# Recognition of GcrA by an Antibody Fv

Target, the GcrA cell cycle regulator from Pseudomonadota: MQSTWPLVKRWTAEEHHRLKTLAESGMRADEIAATLSRSEKAVRARAWQHGITLKLLAPKPGPPKRVHVKTR

Starting Fv: VH: EVQLVQSGAEVKKPGASVKVSCKASGYSITNLGTHWVRQAPGQGLEWIGGISLRYDMTVYRRKFQGRVTMTADTSTSTVYMELSSLRSEDTAVYYCARQRGPGPFDVWGQGTLVTVSS VL: DVQVTQSPSSLSASVGDRVTITCRSSQSLDDDDGNKFLSWYLHKPGKAPQLLIYEASKRASGVPDRFSGSGSGTDFTLTISSLQPEDFATYYCMQTLEFPFTFGQGTKVEIK

Here is the predicted structure of the unmutated complex.
Amino acid sequence: MQSTWPLVKRWTAEEHHRLKTLAESGMRADEIAATLSRSEKAVRARAWQHGITLKLLAPKPGPPKRVHVKTR
Amino acid sequence: EVQLVQSGAEVKKPGASVKVSCKASGYSITNLGTHWVRQAPGQGLEWIGGISLRYDMTVYRRKFQGRVTMTADTSTSTVYMELSSLRSEDTAVYYCARQRGPGPFDVWGQGTLVTVSS
Amino acid sequence: DVQVTQSPSSLSASVGDRVTITCRSSQSLDDDDGNKFLSWYLHKPGKAPQLLIYEASKRASGVPDRFSGSGSGTDFTLTISSLQPEDFATYYCMQTLEFPFTFGQGTKVEIK
Repeated sequence: MQSTWPLVKRWTAEEHHRLKTLAESGMRADEIAATLSRSEKAVRARAWQHGITLKLLAPKPGPPKRVHVKTR
Repeated sequence: EVQLVQSGAEVKKPGASVKVSCKASGYSITNLGTHWVRQAPGQGLEWIGGISLRYDMTVYRRKFQGRVTMTADTSTSTVYMELSSLRSEDTAVYYCARQRGPGPFDVWGQGTLVTVSS
Repeated sequence: DVQVTQSPSSLSASVGDRVTITCRSSQSLDDDDGNKFLSWYLHKPGKAPQLLIYEASKRASGVPDRFSGSGSGTDFTLTISSLQPEDFATYYCMQTLEFPFTFGQGTKVEIK
């Protein structure tokens, strides 16, 4: 039970600034997450806490990940 | 004008569930997050969790994880909180509140008393 | 988690008194742009909580001038400059730096 909810990885002031800058540039939440090495959930939660507008994919999360199963 | 109107008081037995509604008017629940806060008798305010349709997220305080579910119905502009496996210590007044901007809760529902007794 | 602790837990005061309530956070509630993630609420029995102060020092719409907030970092203060009969209530601070959002334990202001 080491990981707890939310998995709390403290946001540094520098990371928070980068989030705001990337969001202002119009980068999507999933791309920001990849850039900051954070989950998209963490990026969305931080934005929600602080009133930062994010660009999201319109309808919902994409289809289930393509599973590159070798024989299928 | 902006309002949050909650469902009426509930009396429940231990082990049951309760679902409280919070109807919003004067704004879009898809644009601003909704939070739930309770106050047990003789206690302070306790944040339970929140829902954001804009960010497609729910967040719950750890002690409620697994027992609470927050949902919304945009066609009726209503947010719901369901709390299951009720215990006597869940007796409280439950409030919904709107978050504006970076976290202040500027509009509150009138409160819903939930009583859990044998 | 970020914890906030209020002081005092209760106080007795007379109409016209100056009242000061403090809120201390386990972490700084400031960001690099000077935003402060602390708000103050008034709560009376049988009524919904009422937002008084947001962003540590900004008065919410319709809140009388006798209410003021100040502070930064980990130390914040709510001041009521001249207590009125309708101000006898319990006051709460809340941090919104990060989830879970947390309230202070409350300060009950009673008639002396």

The site centres on a target helix bearing Arg44, Trp48, Gln49 and His50. The heavy chain gathers around Trp48 and the loop following the helix, while the light chain meets Gln49 and His50 and reaches target Arg10 and Lys20.

All structures and outcomes here are computed predictions, with no experiment behind them. Binder residues are labelled heavy or light and numbered sequentially along each chain. Each design is built from, and compared with, the best so far, called the template.

## The central helix and the loop beyond

The first design swaps heavy Gly103 to Ser, light Phe37 to Tyr and light Thr96 to Ser. The phenylalanine rests against target His50, the glycine grazes Gln49, and the threonine grazes both. With these swaps applied, predicted binding is maintained, and the template stays. The pose shifts, light Tyr37 adds a hydrogen bond to target His50, and heavy Arg54 gains one to Thr53. Neither serine makes steady contact. Extra hydrogen bonds evidently need not bring a net gain.

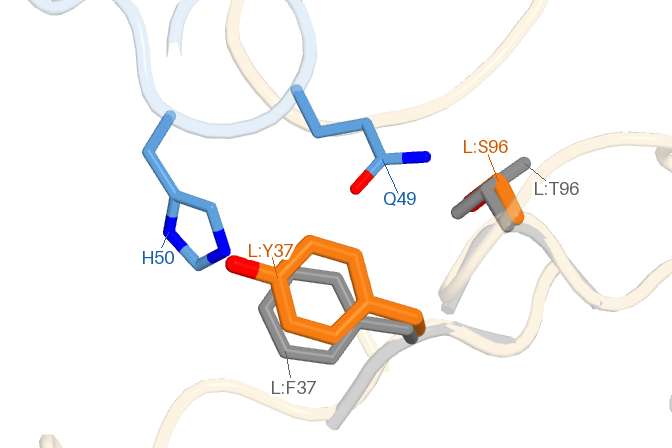
Light Phe37 to Tyr and Thr96 to Ser near target Gln49 and His50, with the old binder overlaid on the new pose (old side chains gray, new orange, target blue). The close-ups each come from a single predicted structure, whose polar contacts are dashed; only those that persist from model to model count as bonds in the text.

The next design combines heavy Met57 to Asp, light Asp32 to Lys and light Phe101 to Asp. The methionine lies across target Lys41, Arg44, Ala45 and Trp48, the aspartate against Ala13, and the phenylalanine against Gln49. Predicted affinity after these swaps is reduced, and no reliable pose emerges. Replacing nonpolar contacts with carboxylates, which are costly to strip of water, may be responsible, but no swap is isolated.

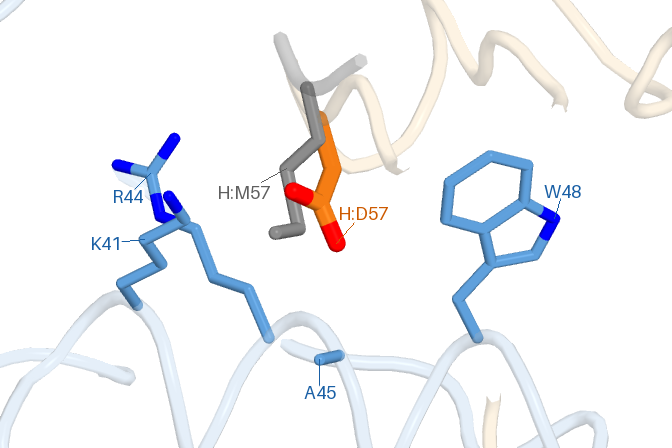
Heavy Met57 to Asp, overlaid on the earlier pose beside target Lys41, Arg44, Ala45 and Trp48.

Heavy Ile51 to Tyr changes a residue that only brushes target Trp48. In a word, the prediction is neutral, and the swap is not kept. The tyrosine remains just as peripheral, which probably explains the result, although heavy Tyr55 picks up contact with target Leu56.

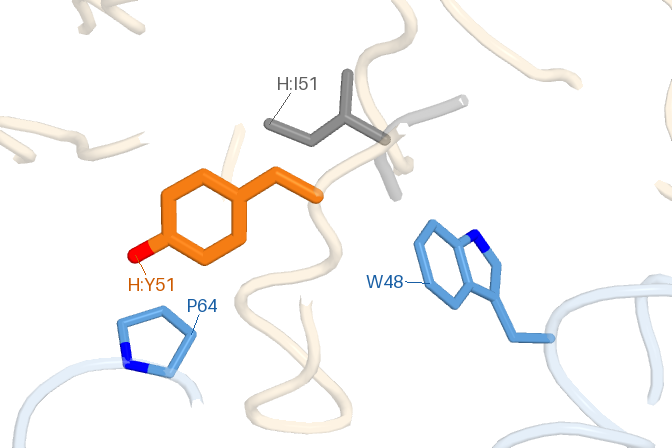
Heavy Ile51 to Tyr, with target Trp48 and Pro64.

Heavy Tyr55 to Phe alters a ring that nestles against target Ala47, Trp48 and Leu54 and hydrogen-bonds to the Ile52 backbone. With this swap applied, binding is expected to hold steady, and the template stands. In a shifted pose, the ring contacts and a main-chain bond to target Arg44 survive, the Ile52 bond disappears, and heavy Arg54 bonds to target Thr53. The hydroxyl appears dispensable here.

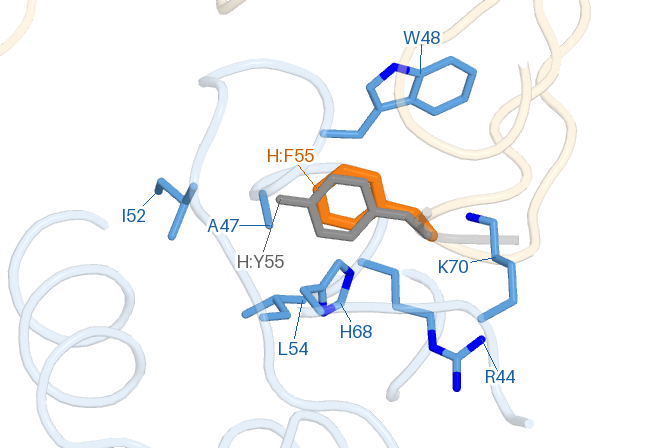
Heavy Tyr55 to Phe among target Arg44, Ala47, Trp48, Ile52 and Leu54.

## Around target Trp48

Heavy Gly33 to Phe, heavy Ser52 to Trp and light Thr96 to Asn come together. The serine sits against target Trp48, which the glycine just reaches, while the threonine skims Gln49 and His50. Computed affinity after the swaps is lower, with no dependable placement of the Fv. Large rings may crowd target Trp48, though the light-chain swap could also contribute.

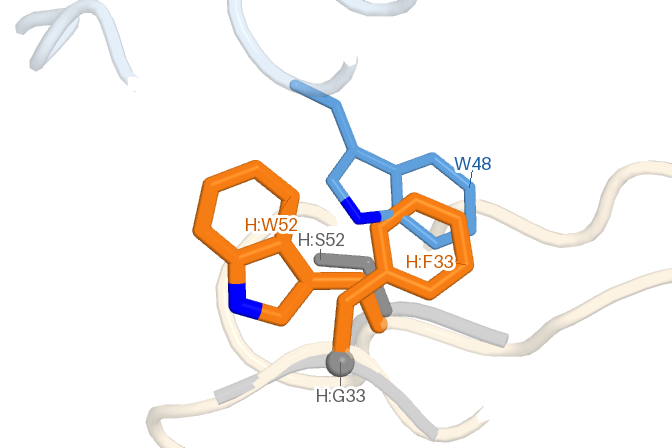
Heavy Ser52 to Trp and Gly33 to Phe, overlaid on the earlier pose around target Trp48.

Heavy Met57 to Leu replaces the side chain spanning target Lys41, Arg44, Ala45 and Trp48. Summed up in a word, predicted binding is better, and this design becomes the template. Leucine keeps the same partners, while heavy Pro102 loses contact with target His50. The contacts do not explain the gain; perhaps the less flexible leucine gives up less freedom on binding.

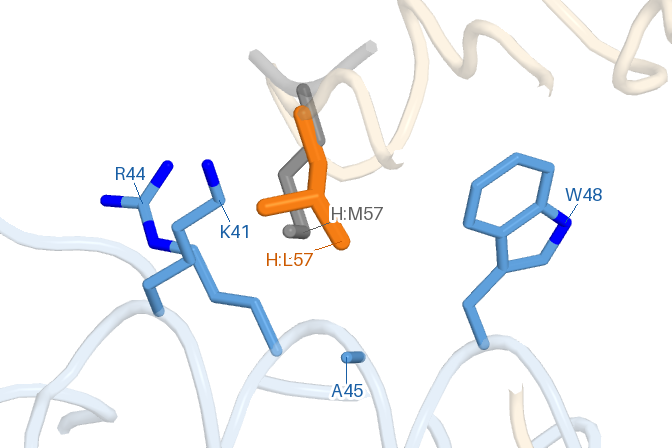
Heavy Met57 to Leu against target Lys41, Arg44, Ala45 and Trp48.

## From the flanking loops to the helix

The next design carries heavy Arg54 to Asp, light Phe37 to Leu and light Glu98 to Gln. In the template, these residues respectively hydrogen-bond to target Thr53, lean on His50 and form a salt bridge with Arg10. With the swaps applied, modelled binding is reduced, and the pose is uncertain. Neutralising the partner of target Arg10 is one plausible cost, inseparable here from the others.

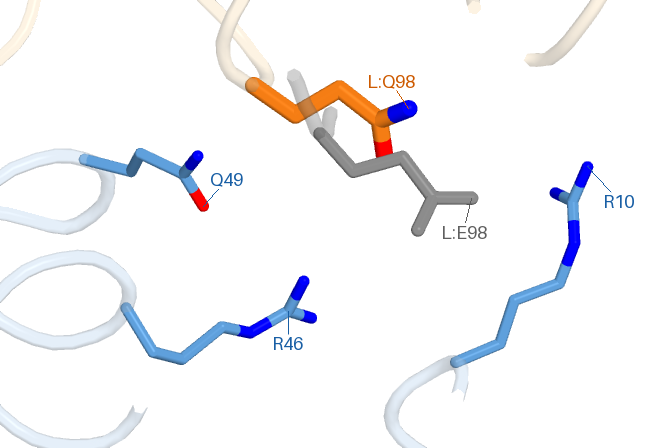
Light Glu98 to Gln, with target Arg10, Arg46 and Gln49.

Heavy Gly33 to Leu adds a side chain at the edge of target Trp48. Expected affinity after this swap falls, and no trustworthy pose is found. Since the swap stands alone, it suggests that this position lacks room for bulk or needs glycine's backbone freedom, consistent with the earlier design containing phenylalanine here.

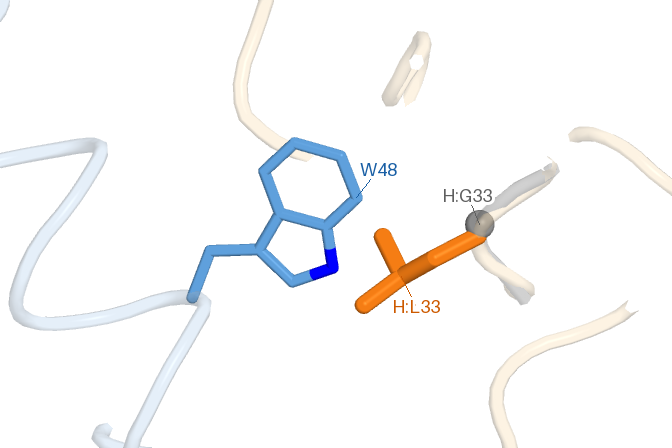
Heavy Gly33 to Leu, overlaid on the earlier pose beside target Trp48.

Heavy Tyr55 to Ile replaces the ring that meets target Ala47, Trp48 and Leu54 and bonds to the Ile52 backbone. The prediction, in a word, is worse, and the new contacts cannot be assigned reliably. Given that phenylalanine is tolerated, the likely loss is the flat aromatic surface, which branched isoleucine cannot supply.

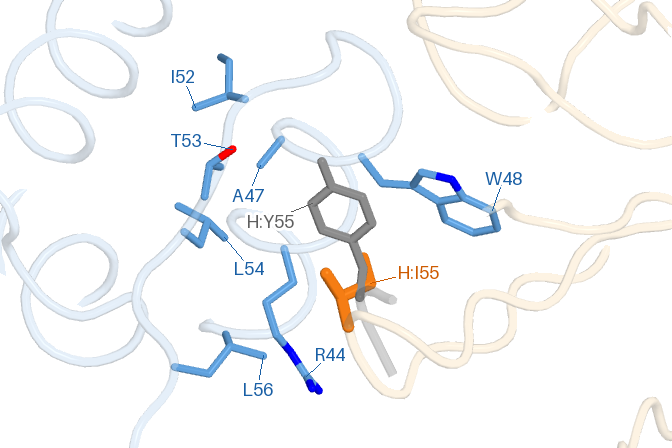
Heavy Tyr55 to Ile among target Arg44, Ala47, Trp48, Ile52 and Leu54.

Another design joins heavy Gly50 to Tyr, light Leu97 to Asn and light Phe99 to Ser. The glycine brushes target Trp48, the leucine skims Arg46, Gln49 and His50, and the phenylalanine covers Ala45, Trp48 and Gln49. With these swaps applied, predicted binding is greatly reduced, and the Fv has no clear placement. Crowding target Trp48 while removing some of its aromatic cover could explain this, though each swap's share is unknown.

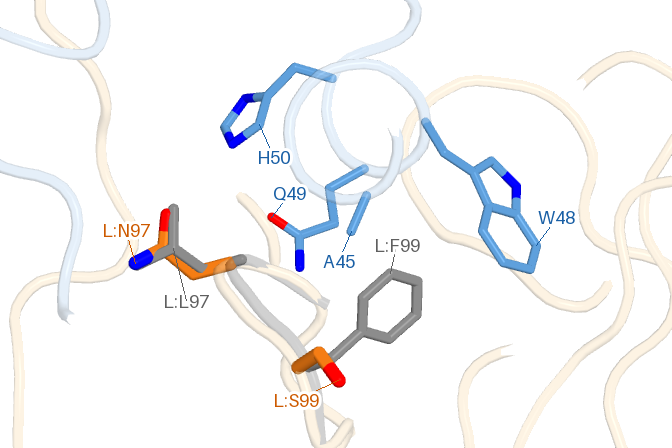
Light Phe99 to Ser and Leu97 to Asn, overlaid on the earlier pose with target Ala45, Trp48, Gln49 and His50.

Heavy Tyr55 to Trp enlarges the ring lying against target Ala47, Trp48 and Leu54. Predicted affinity after the swap is reduced, and the pose is unresolved. Aromatic character alone seems insufficient: the site apparently suits the single ring of tyrosine or phenylalanine better than an indole.

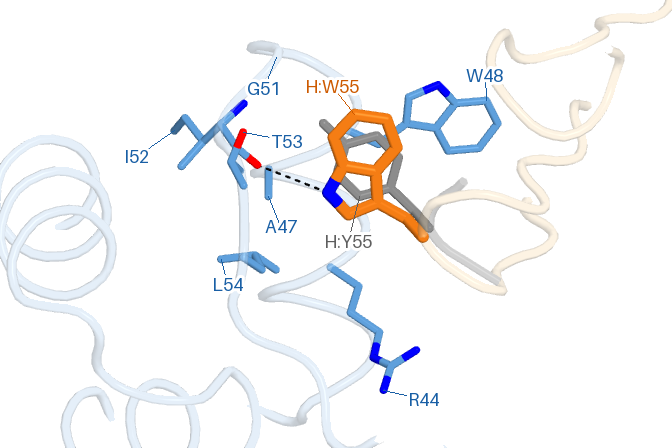
Heavy Tyr55 to Trp among target Arg44, Ala47, Trp48, Ile52 and Leu54.

## The light chain at target Arg46 and His50

Light Asp32 to Ser, light Phe37 to Tyr and light Leu97 to Asp are made together. The aspartate grazes target Ala13, the phenylalanine rests on His50, and the leucine lightly meets Arg46, Gln49 and His50. In a word, the computed result is better, and all three swaps enter the template.

The pose shifts, leaving light Ser32 just within reach of target His17. Light Tyr37 and Asp97 both hydrogen-bond to target His50, and the Asp97 main chain bonds to Arg46 and His50, as leucine's does in the starting design. A carboxylate plausibly suits this basic, polar patch, but the gain belongs to the combination.

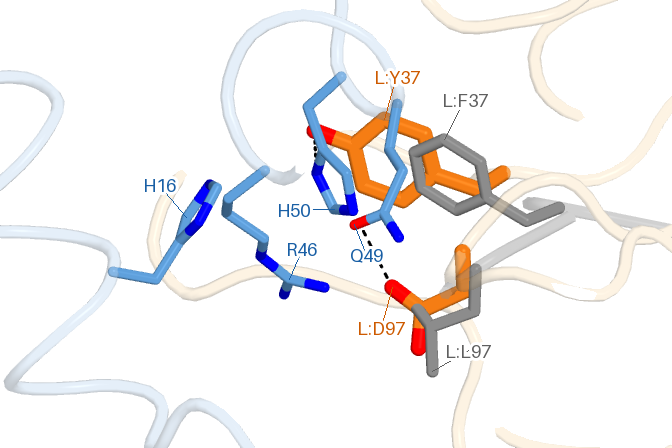
Light Leu97 to Asp and Phe37 to Tyr, with target His16, Arg46, Gln49 and His50.

## Heavy CDR2, light CDR1 and their partners

Heavy Arg54 to Tyr changes a residue that now only skirts target Thr53, Leu54 and Leu56. With this swap applied, predicted binding is enhanced, and the design becomes the template. The tyrosine hydrogen-bonds to the target Leu54 backbone and lies against Leu56. As the pose shifts, heavy Tyr55 gives up those same interactions and trades its packing against target Arg44 for Ala47. A hydroxyl-bearing ring probably suits a loop offering both exposed backbone and nonpolar side chains.

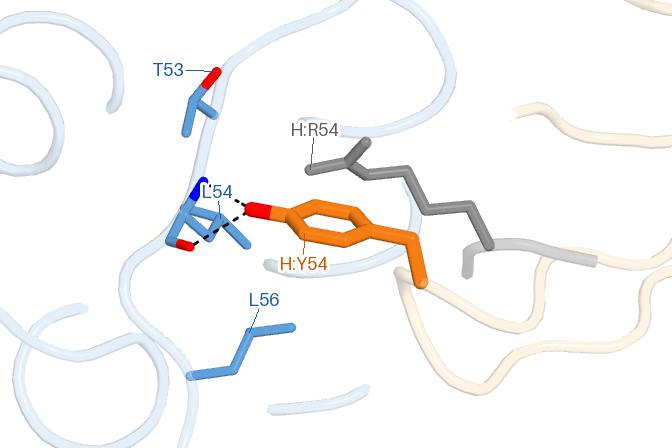
Heavy Arg54 to Tyr beside target Thr53, Leu54 and Leu56.

The next design combines heavy Ser52 to Asn, light Ser32 to Gly and light Tyr37 to Val. The heavy serine contacts target Trp48, the light serine has no steady partner, and the tyrosine both touches and hydrogen-bonds to target His50. Modelled affinity after the swaps is improved, and all are carried forward.

Heavy Asn52 still meets target Trp48, light Gly32 grazes Ala13, His16 and His17, and light Val37 touches His50 without a hydrogen bond. In the shifted pose, heavy Tyr55 regains packing with target Arg44 and Leu56 and its bond to the Leu54 backbone, so the benefit may be indirect.

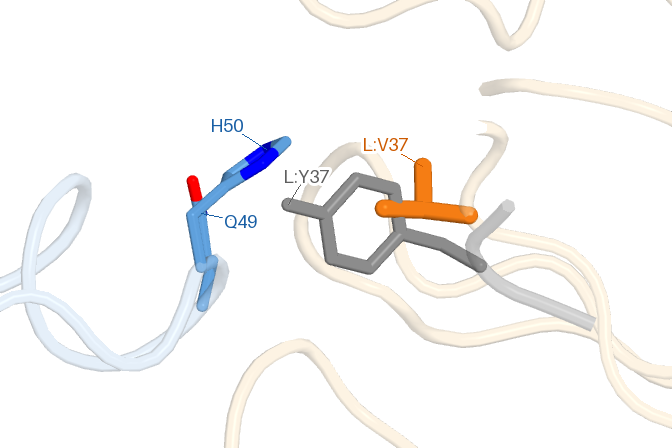
Light Tyr37 to Val beside target Gln49 and His50.

Heavy Asn52 to Ser returns this neighbour of target Trp48 to its starting identity. In a word, predicted binding is worse, so asparagine stays. Serine still contacts Trp48, but heavy Tyr55 loses its target Leu54 backbone bond and Leu56 contact, and heavy Gln99 loses its bond to the Gln49 backbone. This isolates a contribution from asparagine, probably in positioning nearby residues.

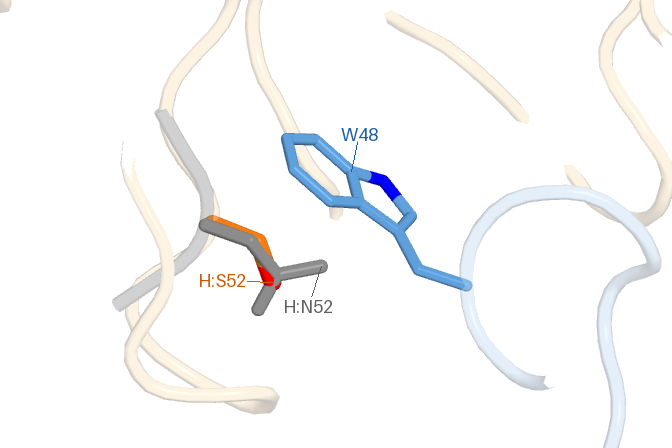
Heavy Asn52 to Ser at target Trp48, with the old binder overlaid on the new pose.

## The whole interface

The best design overall: VH: EVQLVQSGAEVKKPGASVKVSCKASGYSITNLGTHWVRQAPGQGLEWIGGINLYYDLTVYRRKFQGRVTMTADTSTSTVYMELSSLRSEDTAVYYCARQRGPGPFDVWGQGTLVTVSS VL: DVQVTQSPSSLSASVGDRVTITCRSSQSLDDGDGNKVLSWYLHKPGKAPQLLIYEASKRASGVPDRFSGSGSGTDFTLTISSLQPEDFATYYCMQTDEFPFTFGQGTKVEIK

It differs from the start by heavy Asn52, Tyr54 and Leu57 and light Gly32, Val37 and Asp97. Its predicted binding is far better, and its interface is modelled with confidence.

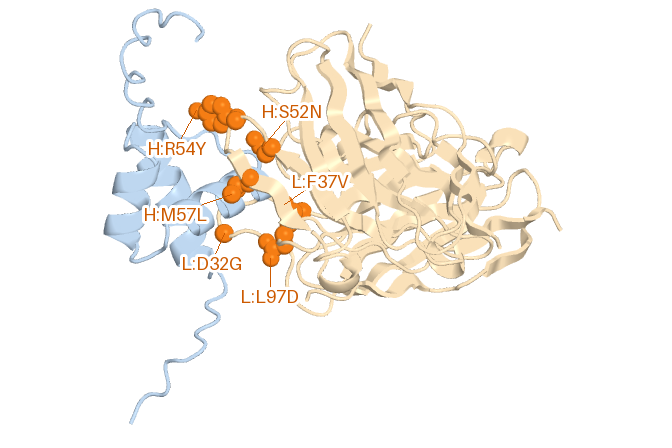
The final complex, with the target pale blue, the binder pale orange and side chains that differ from the start as orange spheres.

The predictions favor a close fit around target Trp48 and the following loop. Single swaps support leucine at heavy 57, asparagine over serine at heavy 52, tyrosine at heavy 54 and a single aromatic ring at heavy 55. Heavy His35, Val59 and Gln99 and light Phe99 and Phe101 complete the cover of target Trp48 and Gln49.

On the basic flank, the favored design pairs light Asp97 with target Arg46, light Glu98 with Arg10 and light Asp33 with Lys20, though none of these salt bridges is tested alone. Light 37 contacts target His50 and apparently need not hydrogen-bond to it.

The predictions disfavor bulk at heavy 33 and isoleucine or tryptophan at heavy 55. Combined swaps also caution, less firmly, against large rings at heavy 50 and 52, carboxylates at heavy 57 and light 101, and losing the ring at light 99.